The target is a sporulation protein from Lachnotalea sp. AF33-28.

Target sequence, possibly a single domain: MIKGGAALFDAVQIYMNGNQSLYIENYKGLIHYTDQLIRIQAKKYKISVVGQELNIAAYTNEEMQITGFITDIRFEY

Starting antibody Fv, with heavy (HC) and light (LC) chains each numbered sequentially: VH: EVQLVQSGAEVKKPGESLKISCKGSGYTSTAVATGWVRQMPGKGLEWMGIINQYKSETRYSPSFQGQVTISADKSISTAYLQWSSLKASDTAMYYCARSVMLDNDFDFWGQGTLVTVSS VL: DIVMTQSPDSLAVSLGERATINCKSSQSLFDEDLEINALAWYQQKPGQPPKLLIYWSSNQDSGVPDRFSGSGSGTDFTLTISSLQAEDVAVYYCQQNLGYPFTFGQGTKVEIK

Structure prediction before any mutation:
């Protein structure tokens, strides 16, 4: 009996490969996109990815890949 | 850095065709939408339409439906606004602007393309 | 179409004073799915393209001075410049992006008194 699926808690899943590649799943969509800031809307919060040379390398219904030099990941109410 | 660079000013006569461009850089163009806004001399902003490349969808304001064509070339990150037959009343400044999916506002704008149509 | 009406059409304000611009929509701009109001504010200085100031009625865009704030909900919205600066002379537009076509208000010209 495991509680906590993405649907139950509306959780975004984040996977990182070092500080230069980040994959996000279970988001609602993109709300800001520059080479220094990418902000994603989740159900109950926003996720701000801060860095340099940021880019969205892949963007599908199921996942987004962010590349670049990532310095901060912030969860905002 | 996000930039939208538009093609240069145009001086045309009524009845001529025209295609103006908006080249985006500093972002993946298929992750965003590009819209077009008209500003007639001394007047306000008018939303003309938008091309949403991540949905393969184009939408027009009713006022511009059938009057212009909005298109894009993904390979060169460029959106276009096109008239098959210009009228003098098409004299205006035309802006392209970028929009992200959920926000739908225009967060970055091109410098504008002045189109002058006179007989 | 959702009609956007701004007031006043023009506004003269002394340096350092508060400027207040109103925008009214012909229907509610509340997006129930996102729980936000789909209203943006833009600044257009003479000879320049518009610049985004406020998105979702009250969120400042990146790099926008803190003196610019947005408020309101439903059909009634306000842009406030808390202490007007010389560089704030511009025309200000509201825009709804709840439903196509994404209509603009007619604009409000702000000048130094």
């Amino acid at each position: 009996m495991i509680k906590g699926g993405a649907a139950l808690f509306d959780a975004v899943q984040i996977y990182m490969n070092g500080n230069q590649s980040l994959y996000i799943e279970n988001y609602k969509g993109l709300i800001h996109y520059t080479d220094q800031l990418i902000r994603i809307q989740a159900k109950k919060y926003k996720i701000s990815v801060v860095g340099q040379e940021l880019n969205i390398a892949a963007y599908t219904n199921e996942e987004m890949q962010i590349t670049g030099f990532i310095t901060d990941i912030r969860f905002e109410y | 850095e996000v930039q939208l660079v538009q093609s240069g000013a145009e001086v045309k006569k009524p009845g001529e065709s025209l295609k103006i461009s908006c080249k985006g850089s500093g972002y993946t163009s298929t992750a965003v939408a590009t819209g077009w806004v008209r500003q007639m001399p001394g007047k306000g902003l008018e939303w003309m339409g938008i091309i949403n490349q991540y949905k393969s969808e184009t939408r027009y304001s009713p006022s511009f439906q059938g009057q212009v064509t909005i298109s894009a070339d993904k390979s060169i990150s460029t959106a276009y606004l096109q008239w098959s037959s210009l009228k003098a009343s098409d004299t205006a400044m035309y802006y392209c602007a970028r929009s992200v999916m959920l926000d739908n506002d225009f967060d970055f704008w091109g410098q504008g393309t002045l189109v002058t149509v006179s007989s | 179409d959702i009609v956007m009406t701004q007031s006043p059409d023009s506004l003269a304000v002394s340096l350092g004073e508060r400027a207040t611009i109103n925008c009214k929509s012909s229907q509610s701009l509340f997006d129930e799915d996102l729980e936000i109001n789909a209203l943006a504010w833009y600044q257009q200085k003479p000879g320049q393209p518009p610049k985004l100031l406020i998105y979702w009625s009250s969120n400042q865009d990146s790099g926008v001075p803190d003196r610019f704030s947005g408020s309101g909900s439903g059909t009634d919205f306000t842009l406030t410049i808390s202490s007007l600066q010389a560089e704030d002379v511009a025309v200000y537009y509201c825009q709804q992006n709840l439903g196509y076509p994404f209509t603009f208000g007619q604009g409000t010209k702000v000048e130094i008194k």

All structures, and all judgments of whether a change strengthens, weakens or preserves binding, come from computation rather than measurement.

Round 1 pairs HC V32->R with HC L102->T, and predicted binding drops sharply. In the starting design, HC V32 rests against target Y33, while HC L102 lies on target K28, G29 and Q41 and forms a backbone hydrogen bond with L30. The variant cannot be placed reliably, so its contacts are unknown. Both substitutions put polar groups at packing positions, and either could be responsible. The starting design remains the current lead.

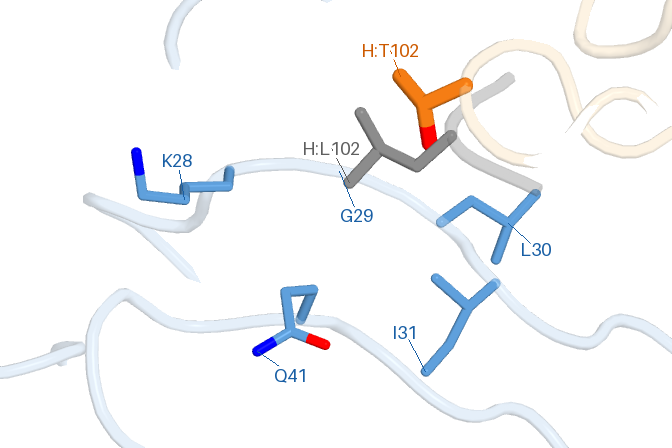
HC L102->T, overlaid on the earlier pose near target K28, G29, L30 and Q41, with the old side chain gray, the new one orange and target residues blue. Dashes in these pictures mark polar contacts in a single prediction; the text goes by what most predictions agree on, which may be fewer bonds.

In round 2, the substitutions are HC R98->K and HC D103->E, and modelled binding worsens greatly. HC R98 packs against target Y33 and hydrogen-bonds to its backbone, whereas HC D103 only grazes target L30 and I31. Again no dependable pose emerges. Both charges are preserved, so shape may matter more here: lysine lacks arginine's flat guanidinium group. Neither change is kept.

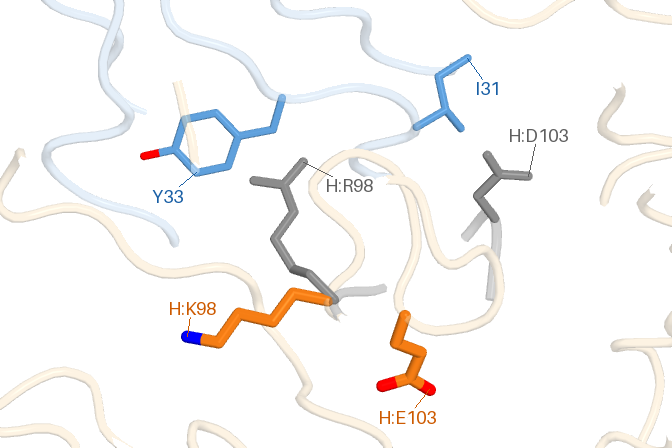
HC R98->K and D103->E, overlaid on the earlier pose beside target I31 and Y33.

With HC T28->N and HC D103->M in round 3, predicted affinity rises above the current lead's. HC N28 keeps the hydrogen bonds involving its own backbone and target Y33, and the one to the backbone of target I56. It gives up threonine's side-chain bonds to target Y33 and N55, and packs against Y33 instead. HC M103 settles onto target I31, which plausibly suits a flexible, nonpolar side chain better than an acid. The pair is carried forward.

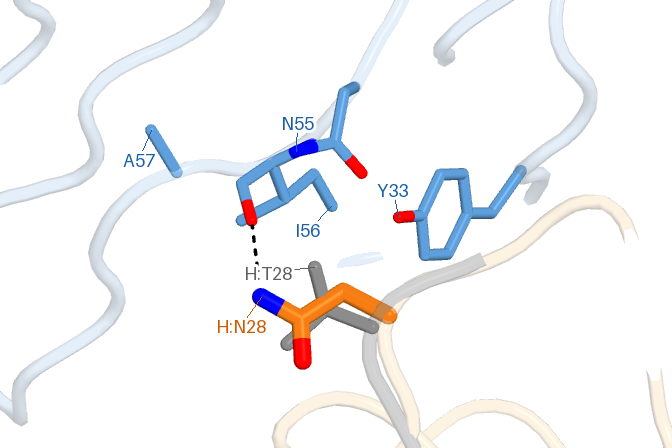
HC T28->N among target Y33, N55, I56 and A57.

Round 4's LC D61->E and LC S62->L form is predicted to perform better than the current lead. Both original CDR-L2 residues merely brush target H32. The longer LC E61 reaches it with a hydrogen bond, and LC L62 packs against target H32 and L37. LC Y55 also comes to rest on H32, although HC L102 loses a contact with target I31. Fuller engagement of the histidine likely explains the gain, and both substitutions join the lead.

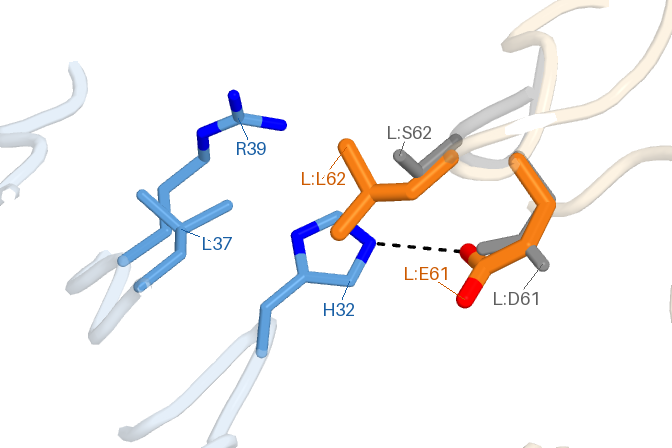
LC D61->E and S62->L beside target H32, L37 and R39.

Round 5 tries HC V32->Y with HC M101->T, and computed binding goes down steeply. In the lead, HC V32 touches target Y33 and HC M101 touches target G29, but the variant has no trustworthy pose. Both large replacements for HC V32 have now accompanied this result, suggesting limited room beside Y33, though neither was tried alone. The lead stands.

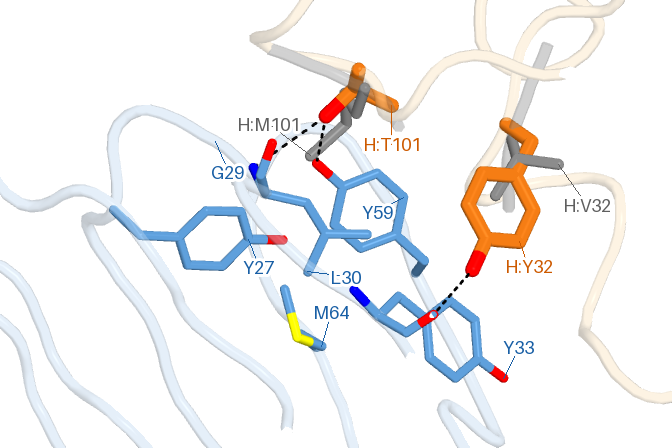
HC V32->Y and M101->T near target G29, L30, Y33 and Y59.

For round 6, which combines HC M101->G and LC L62->S, the prediction is that binding holds. HC G101 gives up target G29 and only skims L30 and Y59. LC S62 releases target H32 and L37, LC Y55 and E61 also leave H32, and LC W56 leaves target Q41. HC L102 regains target I31. The contacts do not explain why so many losses cost so little, and the glycine may be compensating. The lead is unchanged.

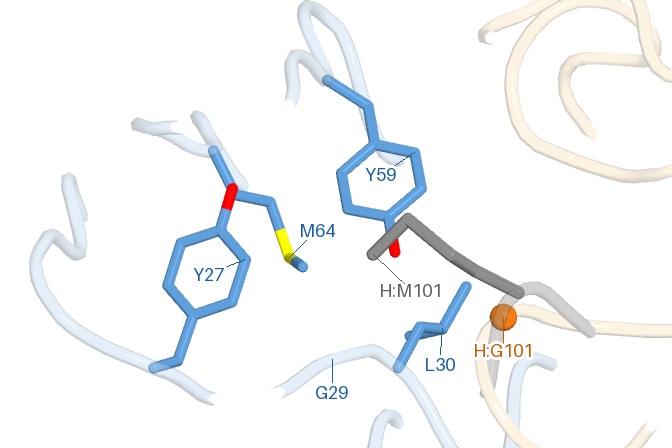
HC M101->G near target G29, L30 and Y59.

Round 7 brings HC Y54->S and HC V100->T, and the variant's expected affinity exceeds the current lead's. HC S54 drops the tyrosine's contact with target Y59. Where HC V100 packed against target L30 and I31, threonine stays on L30 and adds a hydrogen bond to its backbone. HC L102 also gains L30. A valine-sized residue that can bond to the strand's edge may account for the improvement, though removing the tyrosine could contribute. Both substitutions are retained.

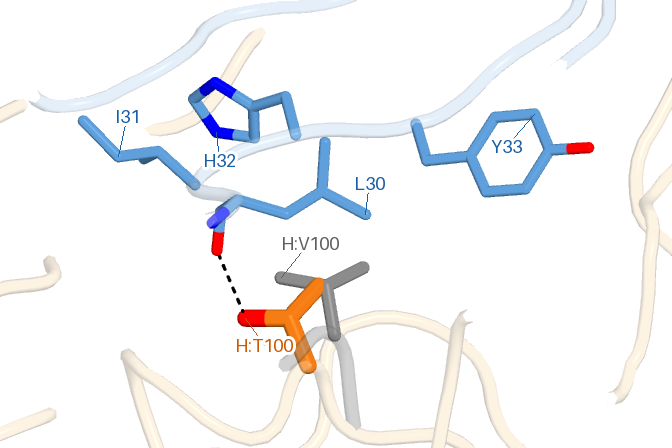
HC V100->T alongside target L30, I31, H32 and Y33.

The round 8 form, HC M103->I with LC Y55->L, performs far worse than the current lead in the model. HC I103 still touches target I31, but LC L55 lacks the tyrosine's steady contact with target I31 and H32. LC E61 loses its hydrogen bond to H32 and HC R98 stops packing on target Y33, while HC T100 picks up I31. The framework tyrosine seems the likelier loss, perhaps because it supports neighbouring contacts. The variant is set aside.

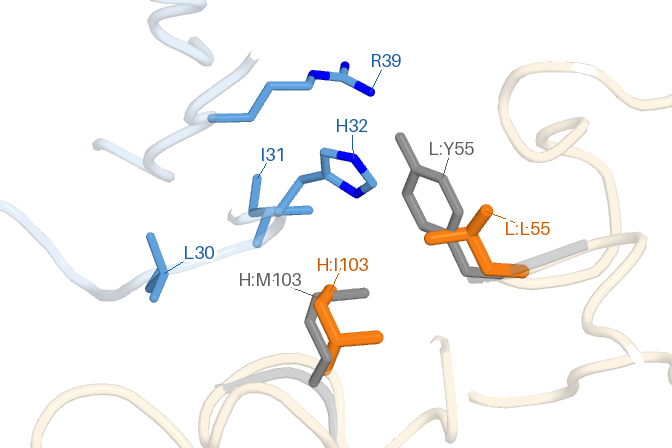
LC Y55->L and HC M103->I around target L30, I31 and H32.

With HC T100->N and HC L102->T in round 9, predicted binding goes down. HC N100 packs against target L30 and I31 and hydrogen-bonds to both backbones. HC T102 keeps target G29 and bonds to the L30 backbone, but loses leucine's packing on L30 and Q41. The extra hydrogen bonds apparently do not repay the lost nonpolar contact, possibly because polar groups must shed water to form them. The lead stays.

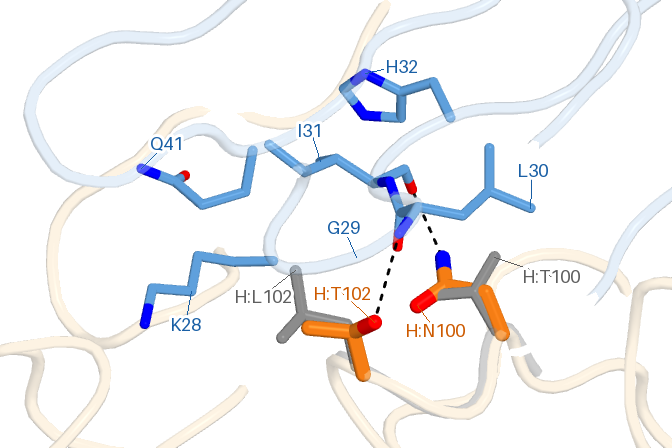
HC T100->N and L102->T along target K28 to H32 and Q41.

Round 10 concerns HC T100->S and HC M103->F, with which modelled binding worsens markedly. HC S100 retains the bond to the target L30 backbone but shifts its packing to I31. HC F103 finds no stable contact where methionine covered target I31, and HC L102 slips off L30. A new salt bridge from LC D33 to target K43 does not rescue the design. A rigid ring may fit poorly where methionine can bend, and the pair is dropped.

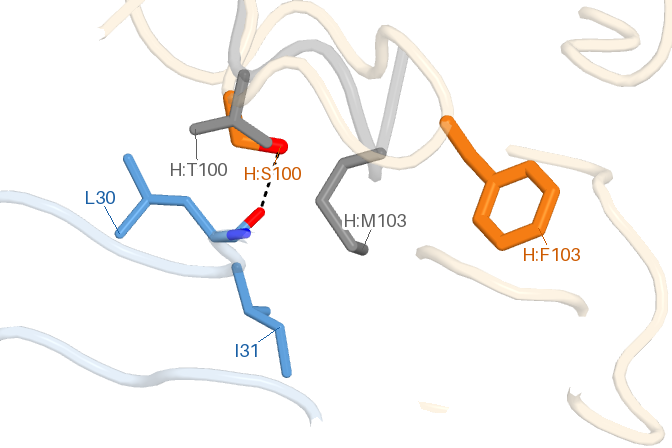
HC T100->S and M103->F beside target L30 and I31.

In round 11, the HC Y27->H and HC L102->I variant's predicted affinity sinks below the current lead's. HC H27 still meets target Y33, and HC I102 keeps target G29 and Q41 but not L30. HC V2 loses target T34, while HC T100 gains a bond to the target I31 backbone and HC M101 reaches target Y59. Isoleucine, like threonine, branches close to the backbone, which may suit HC position 102 poorly, although the histidine could share the blame. Neither is adopted.

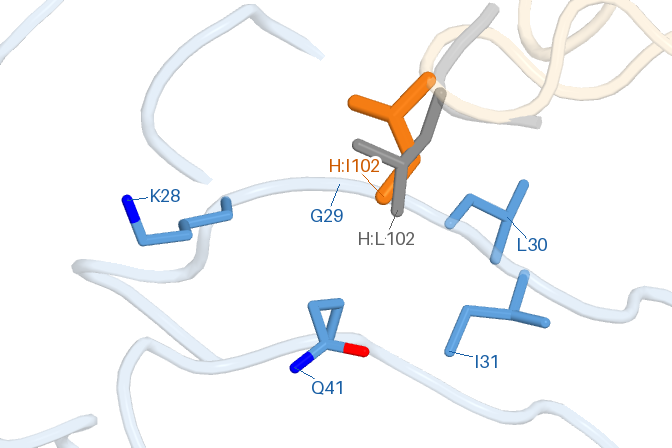
HC L102->I near target K28, G29, L30 and Q41.

Round 12's HC T100->Y and LC D33->N form is expected to perform much worse than the current lead. HC Y100 spreads across target L30, I31, H32 and Y33, bonding to the backbone of Y33 instead of L30, and HC L102 loses L30. Neutral LC N33 forfeits the salt bridge to target K28, while LC N59 gains a hydrogen bond to target K46. The lost charge pair or crowding by the ring could each outweigh the broader contact. The lead is kept.

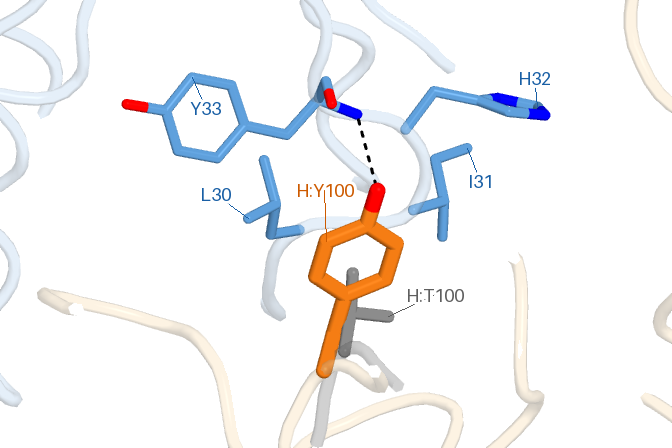
HC T100->Y across target L30, I31, H32 and Y33.

When round 13 makes LC Y55->F and LC W56->A, computed binding falls a long way. LC F55 preserves the packing against target I31 and H32, but LC A56 cannot replace tryptophan's contact with target I31 and Q41. HC T100 picks up I31. Losing the broad indole surface is the more likely cause, though the missing tyrosine hydroxyl is not separately tested. Both changes are discarded.

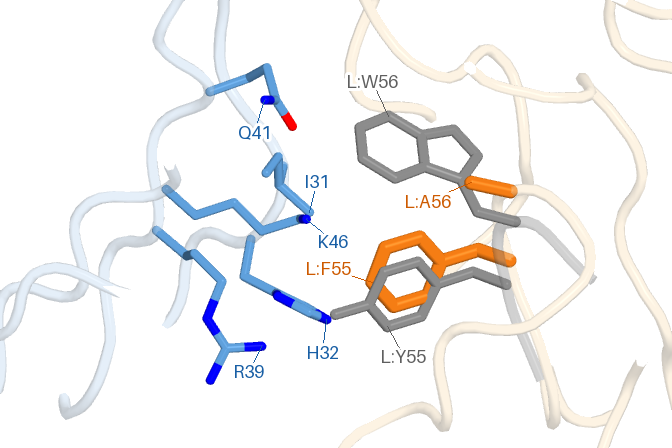
LC Y55->F and W56->A near target I31, H32 and Q41.

Round 14 examines HC T30->D with HC R98->Y, and predicted binding worsens. HC position 30 stays at the fringe of target Y59 with either residue. HC Y98 still hydrogen-bonds to the target Y33 backbone but no longer packs against that residue, and contact with target I56 passes from HC A31 to HC N28. This suggests that arginine's packing matters as well as its hydrogen bond. The lead does not change.

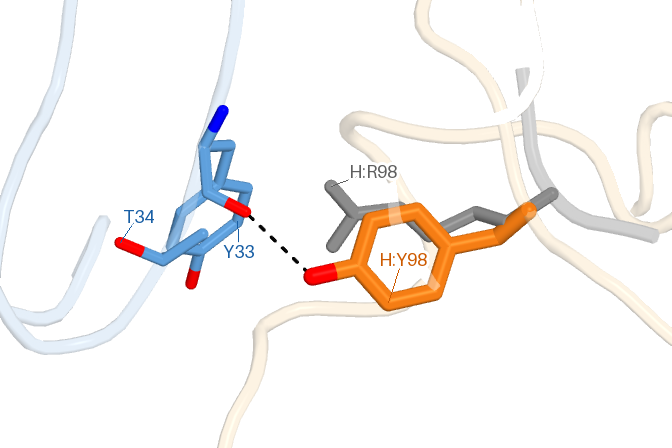
HC R98->Y next to target Y33 and T34.

With LC Y55->H and LC L62->F in round 15, modelled affinity falls below the current lead's. LC F62 touches target H32 and L37, where leucine in this lead touches only L37. However, LC H55 lets go of target I31 and H32. As in round 8, the LC E61 bond to H32 and the HC R98 packing on target Y33 disappear, and here LC W56 also loses target Q41. The repetition strengthens the case that LC Y55 organises this region, and the variant is not kept.

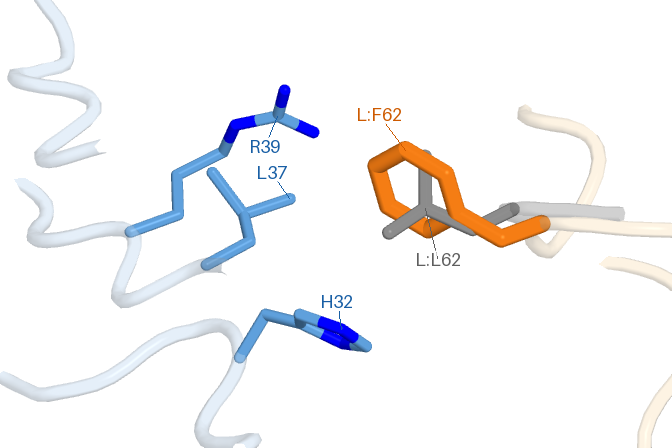
LC L62->F beside target H32, L37 and R39.

Round 16's HC S54->V and HC T100->L form is computed to perform better than the current lead. HC V54 restores contact with target Y59, which serine lacked. HC L100 trades the backbone hydrogen bond for packing across target L30, I31, H32 and Y33. HC L102 shifts from target L30 to K28, and HC N28 stops packing on Y33. Leucine covers the same stretch as tyrosine did in round 12, but with less bulk and with LC D33 intact. Added nonpolar contact at either site may drive the gain, and both substitutions enter the lead.

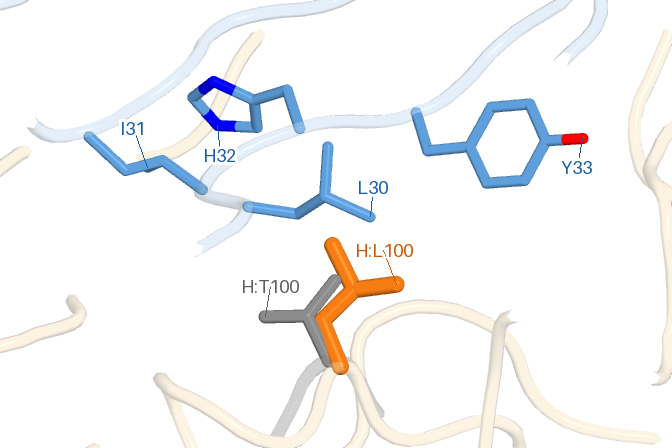
HC T100->L against target L30, I31, H32 and Y33.

Round 17 combines HC R98->N and LC W56->K, and predicted binding goes down heavily. In the lead, HC R98 holds target Y33 and LC W56 covers target I31 and Q41. The variant yields no reliable pose. Asparagine is probably too short to stand in for arginine, and lysine puts a charge where a ring met nonpolar surface. Neither is carried forward.

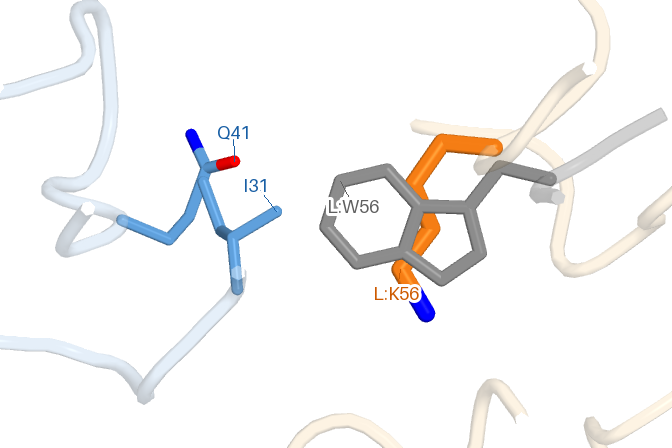
LC W56->K near target I31 and Q41.

The best design is the round 16 lead, which has a confidently modelled interface and is predicted to bind far better than the start. It carries HC T28->N, Y54->V, V100->L and D103->M, with LC D61->E and S62->L.

Its sequence: VH: EVQLVQSGAEVKKPGESLKISCKGSGYNSTAVATGWVRQMPGKGLEWMGIINQVKSETRYSPSFQGQVTISADKSISTAYLQWSSLKASDTAMYYCARSLMLMNDFDFWGQGTLVTVSS VL: DIVMTQSPDSLAVSLGERATINCKSSQSLFDEDLEINALAWYQQKPGQPPKLLIYWSSNQELGVPDRFSGSGSGTDFTLTISSLQAEDVAVYYCQQNLGYPFTFGQGTKVEIK

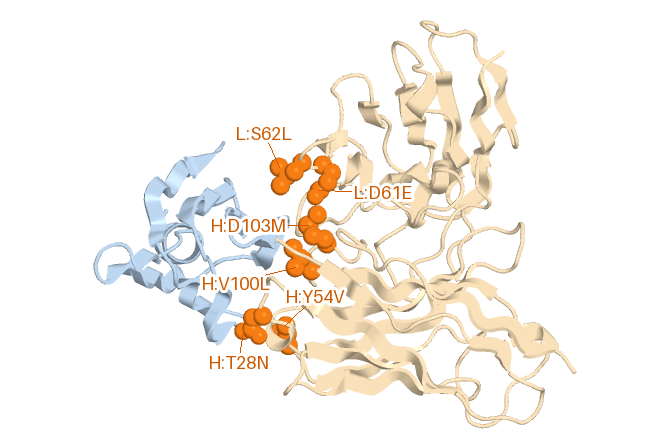
The whole final complex, with the target pale blue, the binder pale orange and side chains that differ from the start as orange spheres.

The predictions favor a binder that covers the target strand from K28 to T34 with well-fitted, mostly nonpolar side chains. Since substitutions came in pairs, each positional preference is an inference. Target L30 to Y33 suits leucine at HC 100, and target I31 suits flexible methionine at HC 103 and the rings of LC Y55 and W56. Target Y33 favors arginine at HC 98, with compact HC V32 and aromatic HC Y27 alongside. At the K28 end, the model prefers leucine at HC 102 and an acid at LC 33.

Around that core, the best design uses HC N28 to hydrogen-bond to target Y33 and I56, HC V54 to touch target Y59, and LC E61 and L62 to engage target H32 and L37. Round 6 suggests that these light-chain contacts are negotiable and that HC 101 can tolerate glycine. The predictions weigh against large residues at HC 32, threonine or isoleucine at HC 102, and replacing HC R98, LC Y55 or LC W56. They also warn against judging by added hydrogen bonds or wider contact alone, since both appear in variants expected to bind less well.